User: What is the target?

Model: It is a peptidase from Actinomycetes, possibly just one domain of the protein.

User: These are its sequence and that of the starting binder, a nanobody.

Target: MIDSRQRLFLGSAGLGALPGWMSALPDVPRRAVLVPTAANPLADAPFVLRAVEVLESAGSRVGVLDLECARATQVERALREAELVFVTGGYAMFLLEHVRRTGFDQIVSDAVRGGSLSYAGISAGAALAGPDLEHLRDADDPGTVASSRGLGLVPFVVLAHRDRGRAARHDRLAAEHGDPSRFVSLSDDQAVAVTGTAWELLSSP

Nanobody: QVQLQESGGGLVQAGGSLRLSCAASGSLDSSYRLTWYRQAPGKQREWVATMLNPRKNAYASSVEGRFTLSRDNAKNTVYLQMNSLKPEDTAVYYCNLNVDFEHYWGQGTQVTVSS

In silico complex, binder last:
């Protein structure tokens, strides 16, 4: 018997489909944790507060969980009390460093697979749900990791921002990998909704 | 559970400066979002600035470049430095603290900017 408990929303940039996806969950999330950590090294990140506003407008009470500053017990408590975790974009290796340091990776993976927590991610936060983030490493990314492995919740890595001049690079990565299904390249108005092992493409402007 | 106290308001001439304080009874070294709002008589409450975490502040376009958030962890206090004040900045300023999915409000402090 296939147990399709996990639910993920993995987007490039636009949040237009996020509220509809949240309302279609078995229970509309009353508490959502927002993880802004990937954006901390950026000089400006207006999309973080925009994400808070979208989550609140969709009916969630939002708690900010910044993994850069958090202790493991704070992470465990926040994630146990929430029905949704939203991971913003930014620097993938910086995000991953703190995901590991705090134990966020183990807690989220167990809770999402078990169905008690739904996962939403944008850009780096979308890629985090996949098997490996090495191709998202930027030269100016301040993160330090021993391994670039992701959460492994889905067998593919989201490649965000396809329509920002990255289409050729995304297509080359897929061709060179040997398994083109390893990558899902998204334009900024696109997201994927994951139910168990199945997924579908959404318009998310 | 958490109590907030705003202070630092007052009367000031246009072009002047004030520093508002929002002091919390609990620790601010955990994840939190602290937001300043303002409300002029007869107007809707308006977002002014948010300290999302120790590294990220955001400002309304009407105050960007003139207002600056800062914090003193030892005093569990967030400050709003307001420079180049204009008569349209006249309002009651409120702080809101969001911790562990809960919101806490202060009572407000009056800022009056005379022309």
């Amino acid at each position: 018997m296939i147990d399709s408990r996990q639910r993920l929303f993995l987007g490039s940039a636009g949040l237009g489909a996020l509220p509809g996806w949240m309302s279609a969950l078995p229970d509309v999330p009353r508490r959502a944790v927002l993880v802004p950590t990937a954006a901390n090294p950026l000089a400006d990140a207006p999309f973080v507060l925009r994400a808070v506003e979208v989550l609140e407008s969709a009916g969630s009470r939002v708690g900010v969980l910044d993994l850069e500053c958090a202790r493991a017990t704070q992470v465990e408590r926040a994630l146990r009390e929430a029905e949704l975790v939203f991971v913003t974009g930014g620097y993938a290796m910086f995000l991953l460093e703190h995901v590991r340091r705090t134990g966020f990776d183990q807690i989220v993976s167990d809770a999402v697979r078990g169905g008690s927590l739904s996962y939403a991610g944008i850009s780096a936060g979308a890629a985090l749900a996949g098997p490996d983030l090495e191709h998202l490493r930027d030269a100016d990314d301040p993160g330090t990791v021993a391994s670039s492995r992701g959460l492994g919740l889905v067998p593919f890595v989201v490649l965000a921002h396809r329509d920002r001049g990255r289409a050729a690079r995304h297509d080359r990565l897929a061709a060179e990998h040997g398994d083109p299904s390893r990558f899902v390249s998204l334009s900024d108005d696109q997201a994927v909704a994951v139910t168990g092992t199945a997924w579908e493409l959404l318009s998310s402007p | 559970q958490v109590q907030l106290q705003e202070s630092g308001g007052g009367l000031v001439q246009a072009g002047g400066s004030l520093r508002l304080s929002c002091a919390a009874s609990g620790s601010l070294d955990s994840s939190y979002r602290l937001t300043w709002y303002r409300q002029a008589p007869g107007k809707q409450r308006e977002w002014v600035a948010t300290m999302l975490n120790p590294r990220k502040n955001a400002y309304a376009s009407s105050v960007e470049g003139r207002f600056t958030l800062s914090r003193d962890n030892a005093k569990n206090t967030v400050y709003l430095q307001m420079n180049s004040l204009k008569p349209e900045d006249t309002a009651v300023y409120y702080c809101n603290l969001n911790v562990d999915f809960e919101h806490y409000w202060g009572q407000g402090t009056q800022v009056t900017v005379s022309s």

Where is the site?

Model: It spans target strands around R31–V33 and R61–L65, helices bearing V48, L49, E56 and Q74–E81, and nearby loops. Numbering is sequential along each chain, with no antibody scheme. All structures and binding effects here come from computation, not measurement.

User: What does P54K do in the nanobody's CDR2?

Model: It is predicted to stabilize the complex. Neither proline nor lysine holds a steady target contact, but the binder's L52 gains packing on target P36. Removing proline may let the loop settle differently. This mutant becomes the best design so far.

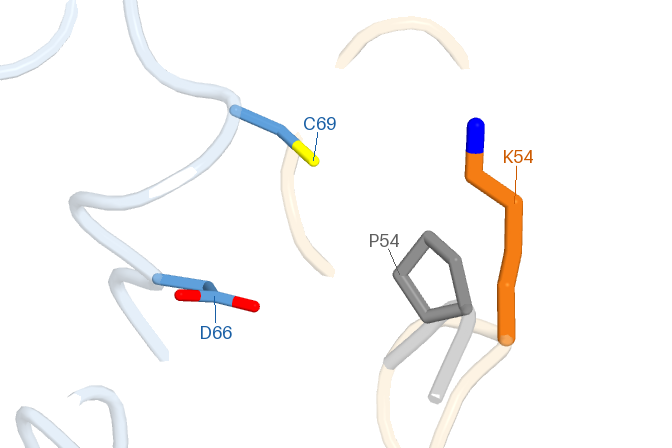
P54K near target D66 and C69, with the old side chain gray, the new one orange and target residues blue. These views use one predicted model apiece and draw its polar contacts as dashes; the text goes by what most predictions agree on, which may be fewer bonds.

User: And F101W, in CDR3?

Model: Predicted binding is about the same. Phenylalanine lies against target R31–V33 and R61–G63. Tryptophan covers most of that, reaches A78, E81 and A82, and trades a hydrogen bond to R61 for one to A32's backbone. Either ring seems to fit, and F101 stays.

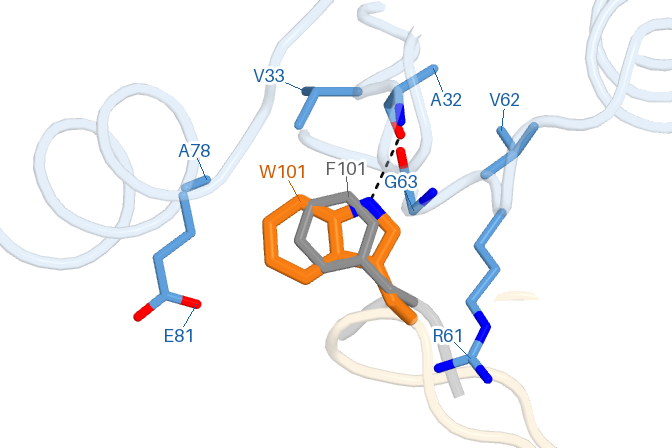
F101W with target A32, V33, R61–G63, A78 and E81.

User: What about D29N in CDR1 with N53Y in CDR2?

Model: The pair is expected to hurt greatly and is dropped. D29 only grazes target R71 and Q74, while N53 hydrogen-bonds to target D66. Tyrosine could disrupt that polar contact, but the mutant has no reliable pose, and neither mutation can be singled out.

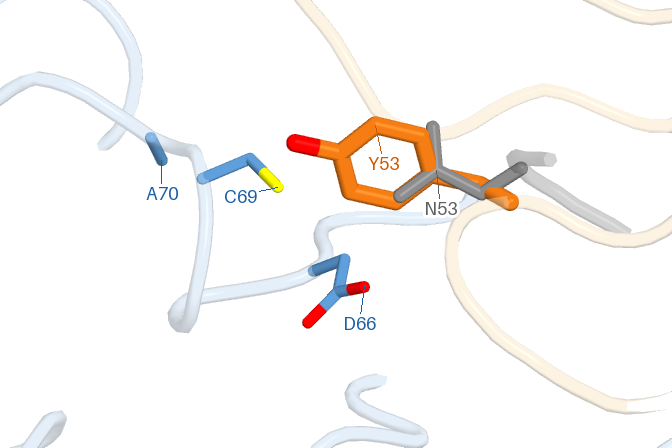
N53Y overlaid on the earlier pose, near target D66, C69 and A70.

User: How does K56I fare in CDR2?

Model: It is expected to enhance affinity. Lysine hydrogen-bonds to the target backbone at A39, N40 and L42, whereas isoleucine packs against A39 and V48. The binder's L52 also gains target L49, and N53 bonds to N40. Nonpolar packing apparently outweighs the lost bonds. The best design so far now carries P54K and K56I.

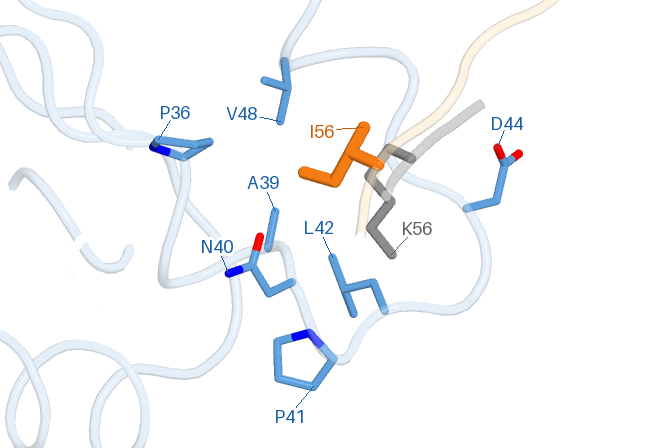
K56I with target P36, A39, N40, L42 and V48.

User: What happens with T50Y, also in CDR2?

Model: This mutant is predicted to bind much more weakly. Tyrosine keeps threonine's packing on target L49 and adds a hydrogen bond to its backbone. However, binder L52 loses V48 and L49, and N53 loses its bond to N40. The ring probably crowds its neighbors, so T50 remains.

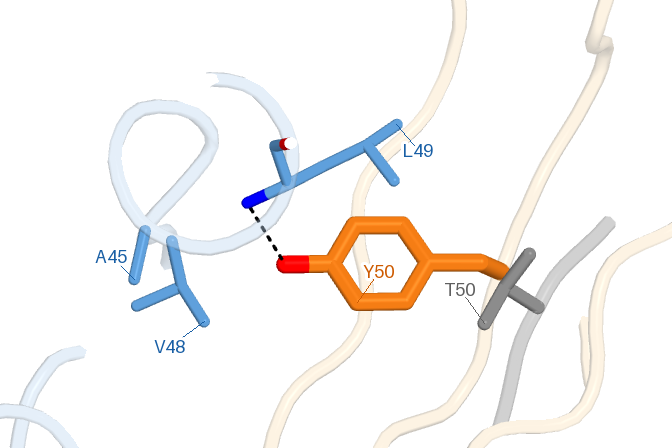
T50Y beside target A45, V48 and L49.

User: And S31R in CDR1?

Model: It is computed to be roughly neutral and is not kept. Serine only brushes target V64–D66. Arginine reaches target A78 but brings its positive charge near R77, so packing and repulsion may cancel.

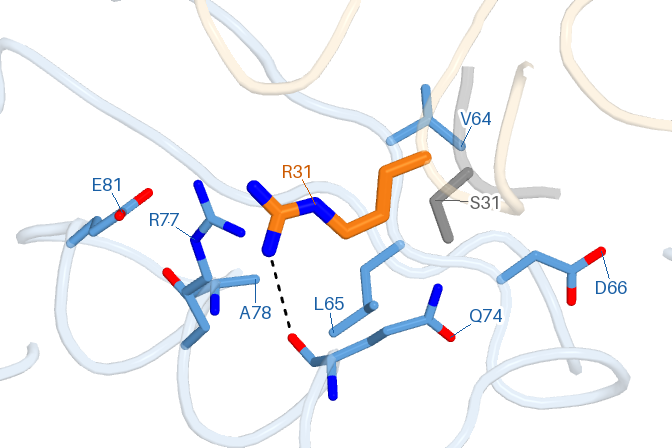
S31R with target V64–D66, R77 and A78.

User: What does F101E do?

Model: It is predicted to destabilize the complex severely. Glutamate keeps none of phenylalanine's packing on the target strands and A82. The pose shifts, and binder L52 loses target P36, V48 and L49. The ring seems to be an anchor that a charged side chain cannot replace, and it stays.

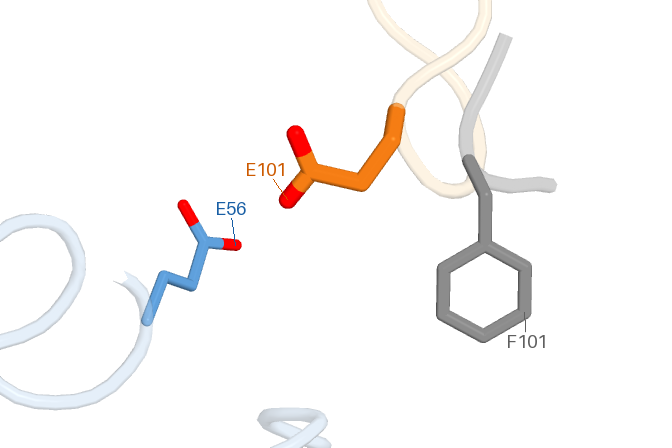
F101E with target E56, the old binder overlaid on the new pose.

User: How about L52W in CDR2 together with F101Q?

Model: That is computed to be highly unfavorable, and both are discarded. The nanobody adopts a different pose, with glutamine merely skimming target P41 and P142. Leucine spans target P36, V48, L49 and V64, while tryptophan gives up V48 and L49 and meets D66 and N40. Either mutation could be responsible.

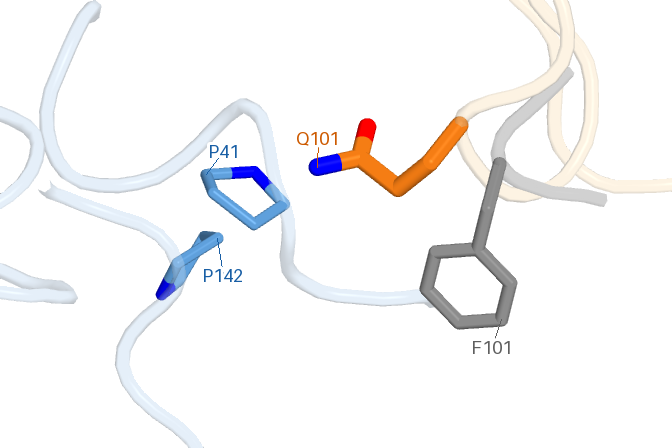
F101Q with target P41 and P142, the old binder overlaid on the new pose.

User: And L52P with I56V?

Model: A large loss of affinity is expected, so neither is kept. Both mutations shorten side chains that rest on target V48, and proline also constrains the backbone. With no trustworthy pose, their effects cannot be separated.

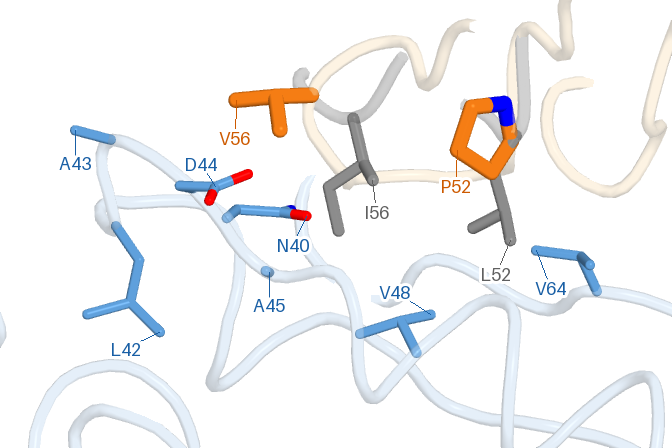
L52P and I56V overlaid on the earlier pose, near target N40, A45, V48 and V64.

User: What about L52Y alone?

Model: Much weaker binding is predicted. Tyrosine still touches target V48 and L49 and adds V52, but it loses P36 and V64. A flat ring apparently cannot bridge this patch as branched leucine does, so L52 stays.

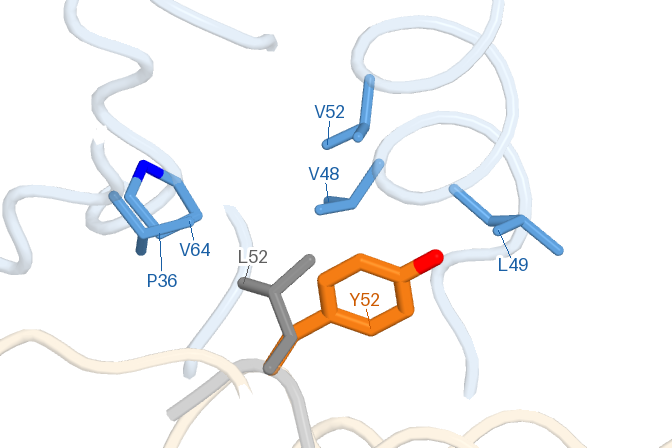
L52Y among target P36, V48, L49, V52 and V64.

User: And L52N?

Model: It is expected to hurt badly and is set aside. No dependable pose emerges. Asparagine is close to leucine in size, but its polar amide presumably suits the nonpolar target P36, V48, L49 and V64 poorly.

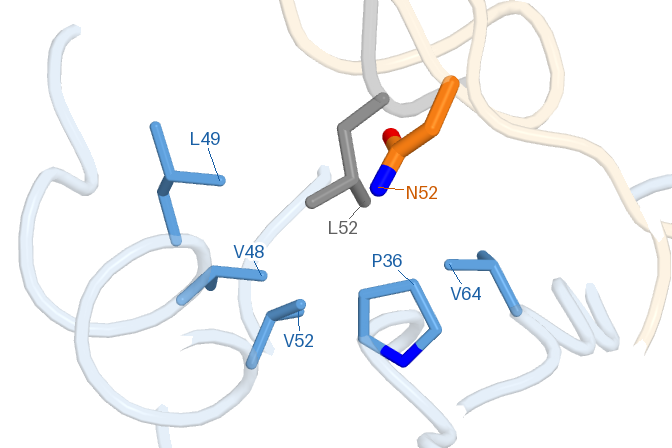
L52N overlaid on the earlier pose, among target P36, V48, L49 and V64.

User: What does R55K do in CDR2?

Model: It is expected to reduce affinity. Arginine forms a salt bridge with target E68, lies against N40 and hydrogen-bonds to its backbone. Lysine keeps the charge but no lasting contact. Arginine's broader guanidinium group probably serves both partners at once, and it is retained.

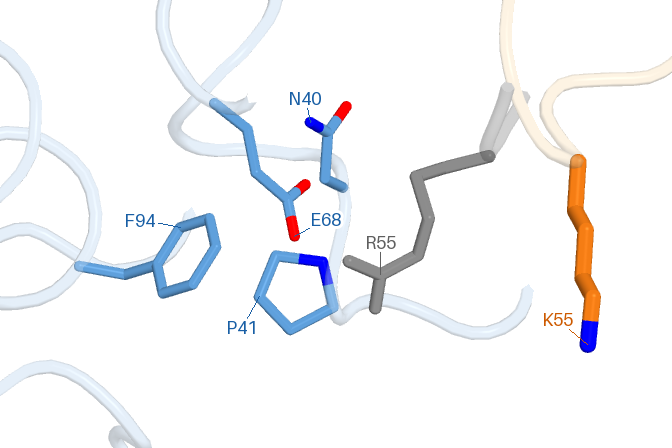
R55K near target N40, P41, E68 and F94.

User: How do D29E and R33D fare in CDR1?

Model: Together they are predicted to destabilize the complex greatly. Glutamate 29 gains a salt bridge with target R71, but aspartate 33 loses arginine's bridge to E56 and most of its packing on V64. Binder T50 and L52 lose contacts too. The charge reversal is a plausible cause, though it is not isolated. Neither goes forward.

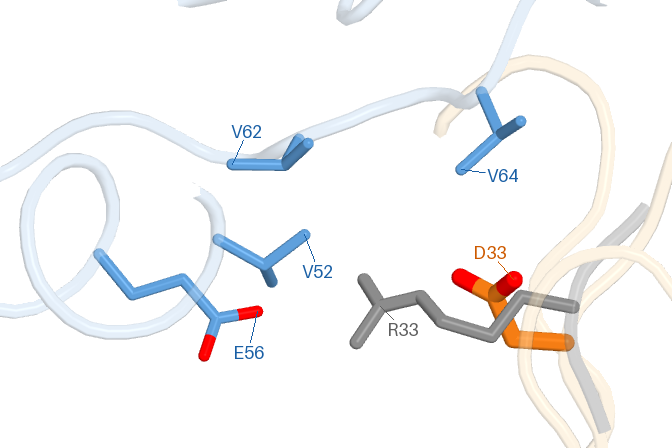
R33D with target V52, E56, V62 and V64.

User: What about S31L with F101W?

Model: This mutant is predicted to bind more tightly. Leucine packs on target A70 and Q74, where serine only grazed V64–D66. Tryptophan again extends to target A78 and E81 and bonds to A32's backbone. F101W alone was neutral, which hints at a role for leucine, but that was before K56I, so the credit stays with the pair. Both join the best design so far.

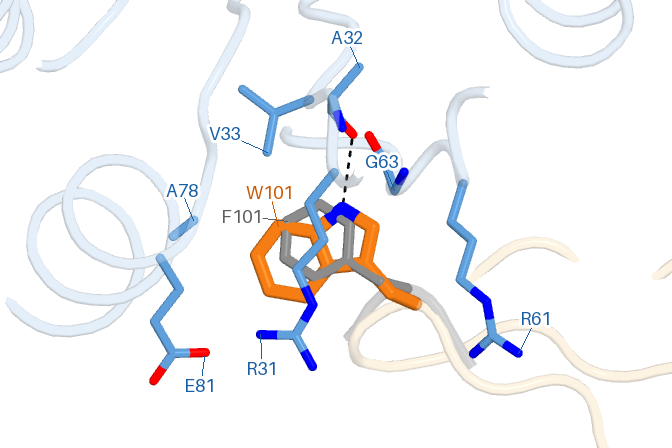
F101W with target R31–V33, R61, A78 and E81.

User: And N53Y with N98Y, in CDR3?

Model: The combination is computed to be strongly unfavorable and is dropped. Tyrosine 53 keeps the bond to target N40 but exchanges D66 for P36 and V64. Tyrosine 98 packs on and bonds to target V62, which asparagine hardly touched. Meanwhile binder R33 loses V62 and V64, and L31 loses Q74. The rings may be displacing more useful contacts.

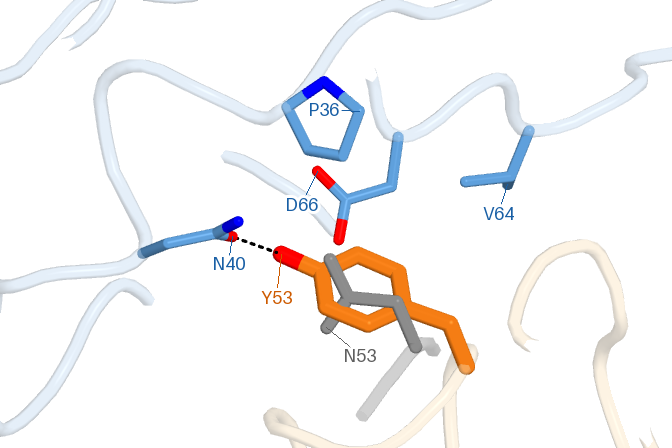
N53Y with target P36, N40, V64 and D66.

User: What happens with L31F and L52W?

Model: They are expected to reduce affinity sharply, and both leucines stay. Phenylalanine leaves target A70 and Q74 for G63–L65, and tryptophan loses P36. Binder R33 and R55 also lose bonds to the target backbone. This fits the poor showing of rings at 52, although L31F may contribute.

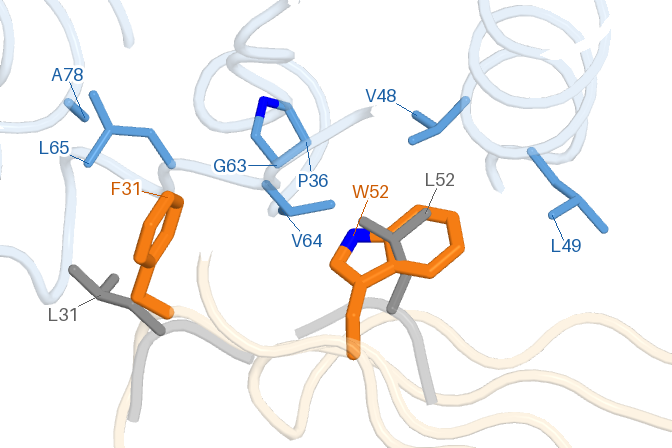
L52W and L31F with target P36, V48, L49 and G63–L65.

User: How does L52N fare now that the binder has L31 and W101?

Model: It is again predicted to destabilize the complex heavily, with no reliable pose. Those additions apparently cannot make up for losing leucine's nonpolar packing, so L52 remains.

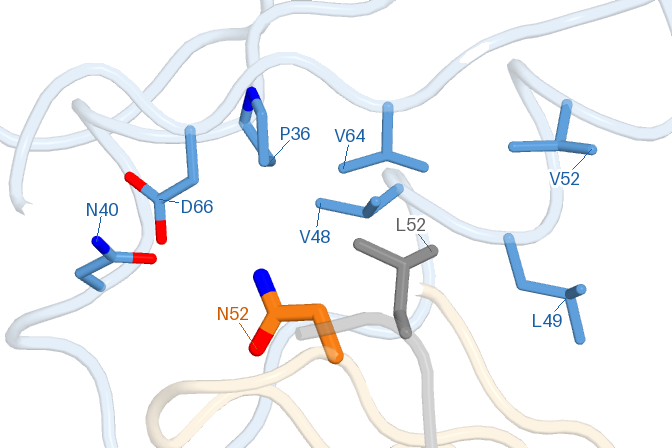
L52N overlaid on the earlier pose, near target P36, V48, L49 and V64.

User: And D29N with L31Y?

Model: The pair is expected to hurt and is not kept. Aspartate's hydrogen bond to target Q74 fades to a light touch with asparagine. Tyrosine, much like phenylalanine, moves from A70 and Q74 to V64 and L65. Both mutations loosen the hold on Q74, and either could matter.

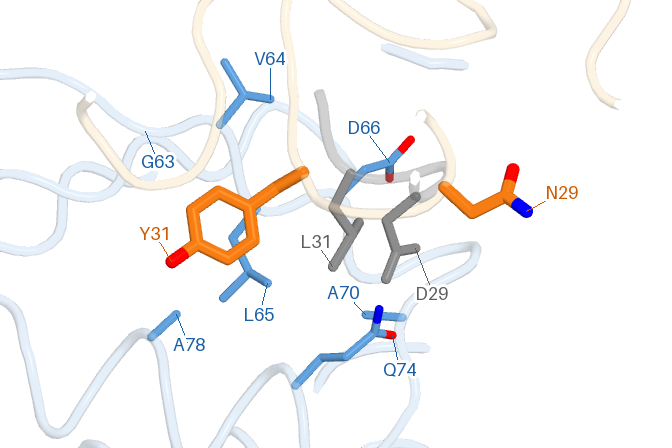
L31Y and D29N with target V64, L65, A70 and Q74.

User: Which design is best overall?

Model: The one carrying S31L, P54K, K56I and F101W. It is predicted to bind far more tightly than the starting nanobody, with a confidently modelled interface.

Final sequence: QVQLQESGGGLVQAGGSLRLSCAASGSLDSLYRLTWYRQAPGKQREWVATMLNKRINAYASSVEGRFTLSRDNAKNTVYLQMNSLKPEDTAVYYCNLNVDWEHYWGQGTQVTVSS

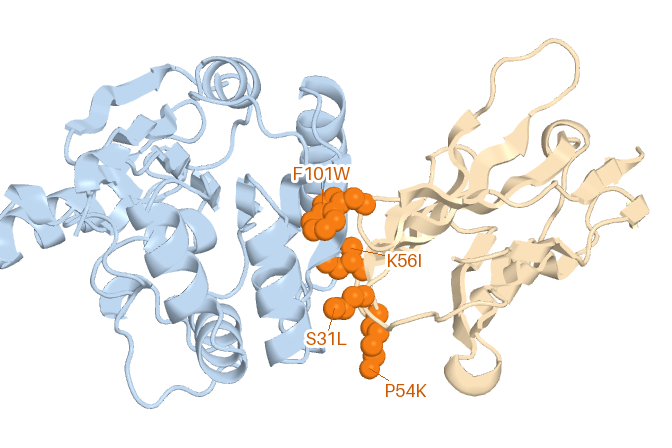
The final complex, with the target pale blue, the binder pale orange and the mutated side chains as orange spheres.

User: What does this target want from a binder?

Model: The predictions favor two nonpolar anchors. One is leucine at binder position 52, bridging target P36, V48, L49 and V64, supported by a small threonine at 50 and isoleucine at 56. The other is phenylalanine or tryptophan at 101, against the strands around target V33 and V62. Leucine at 31, facing A70 and Q74, is favored together with W101, and lysine is preferred over proline at 54 despite making no steady contact.

Polar contacts surround these anchors. Binder R55 pairs with target E68, R33 with E56, D100 with R77 and E102 with R61, while N53 bonds to N40 and D66, and D29 to Q74. Of these, only R55 is probed alone, and lysine does not replace it.

The predictions argue against tyrosine at 50, aromatic or polar replacements at 52, and glutamate at 101. Tyrosine at 53 or 98, rings at 31, proline at 52 and aspartate at 33 also look risky, though each appears only in a paired mutant. A new contact seems worth little if it dislodges an anchor.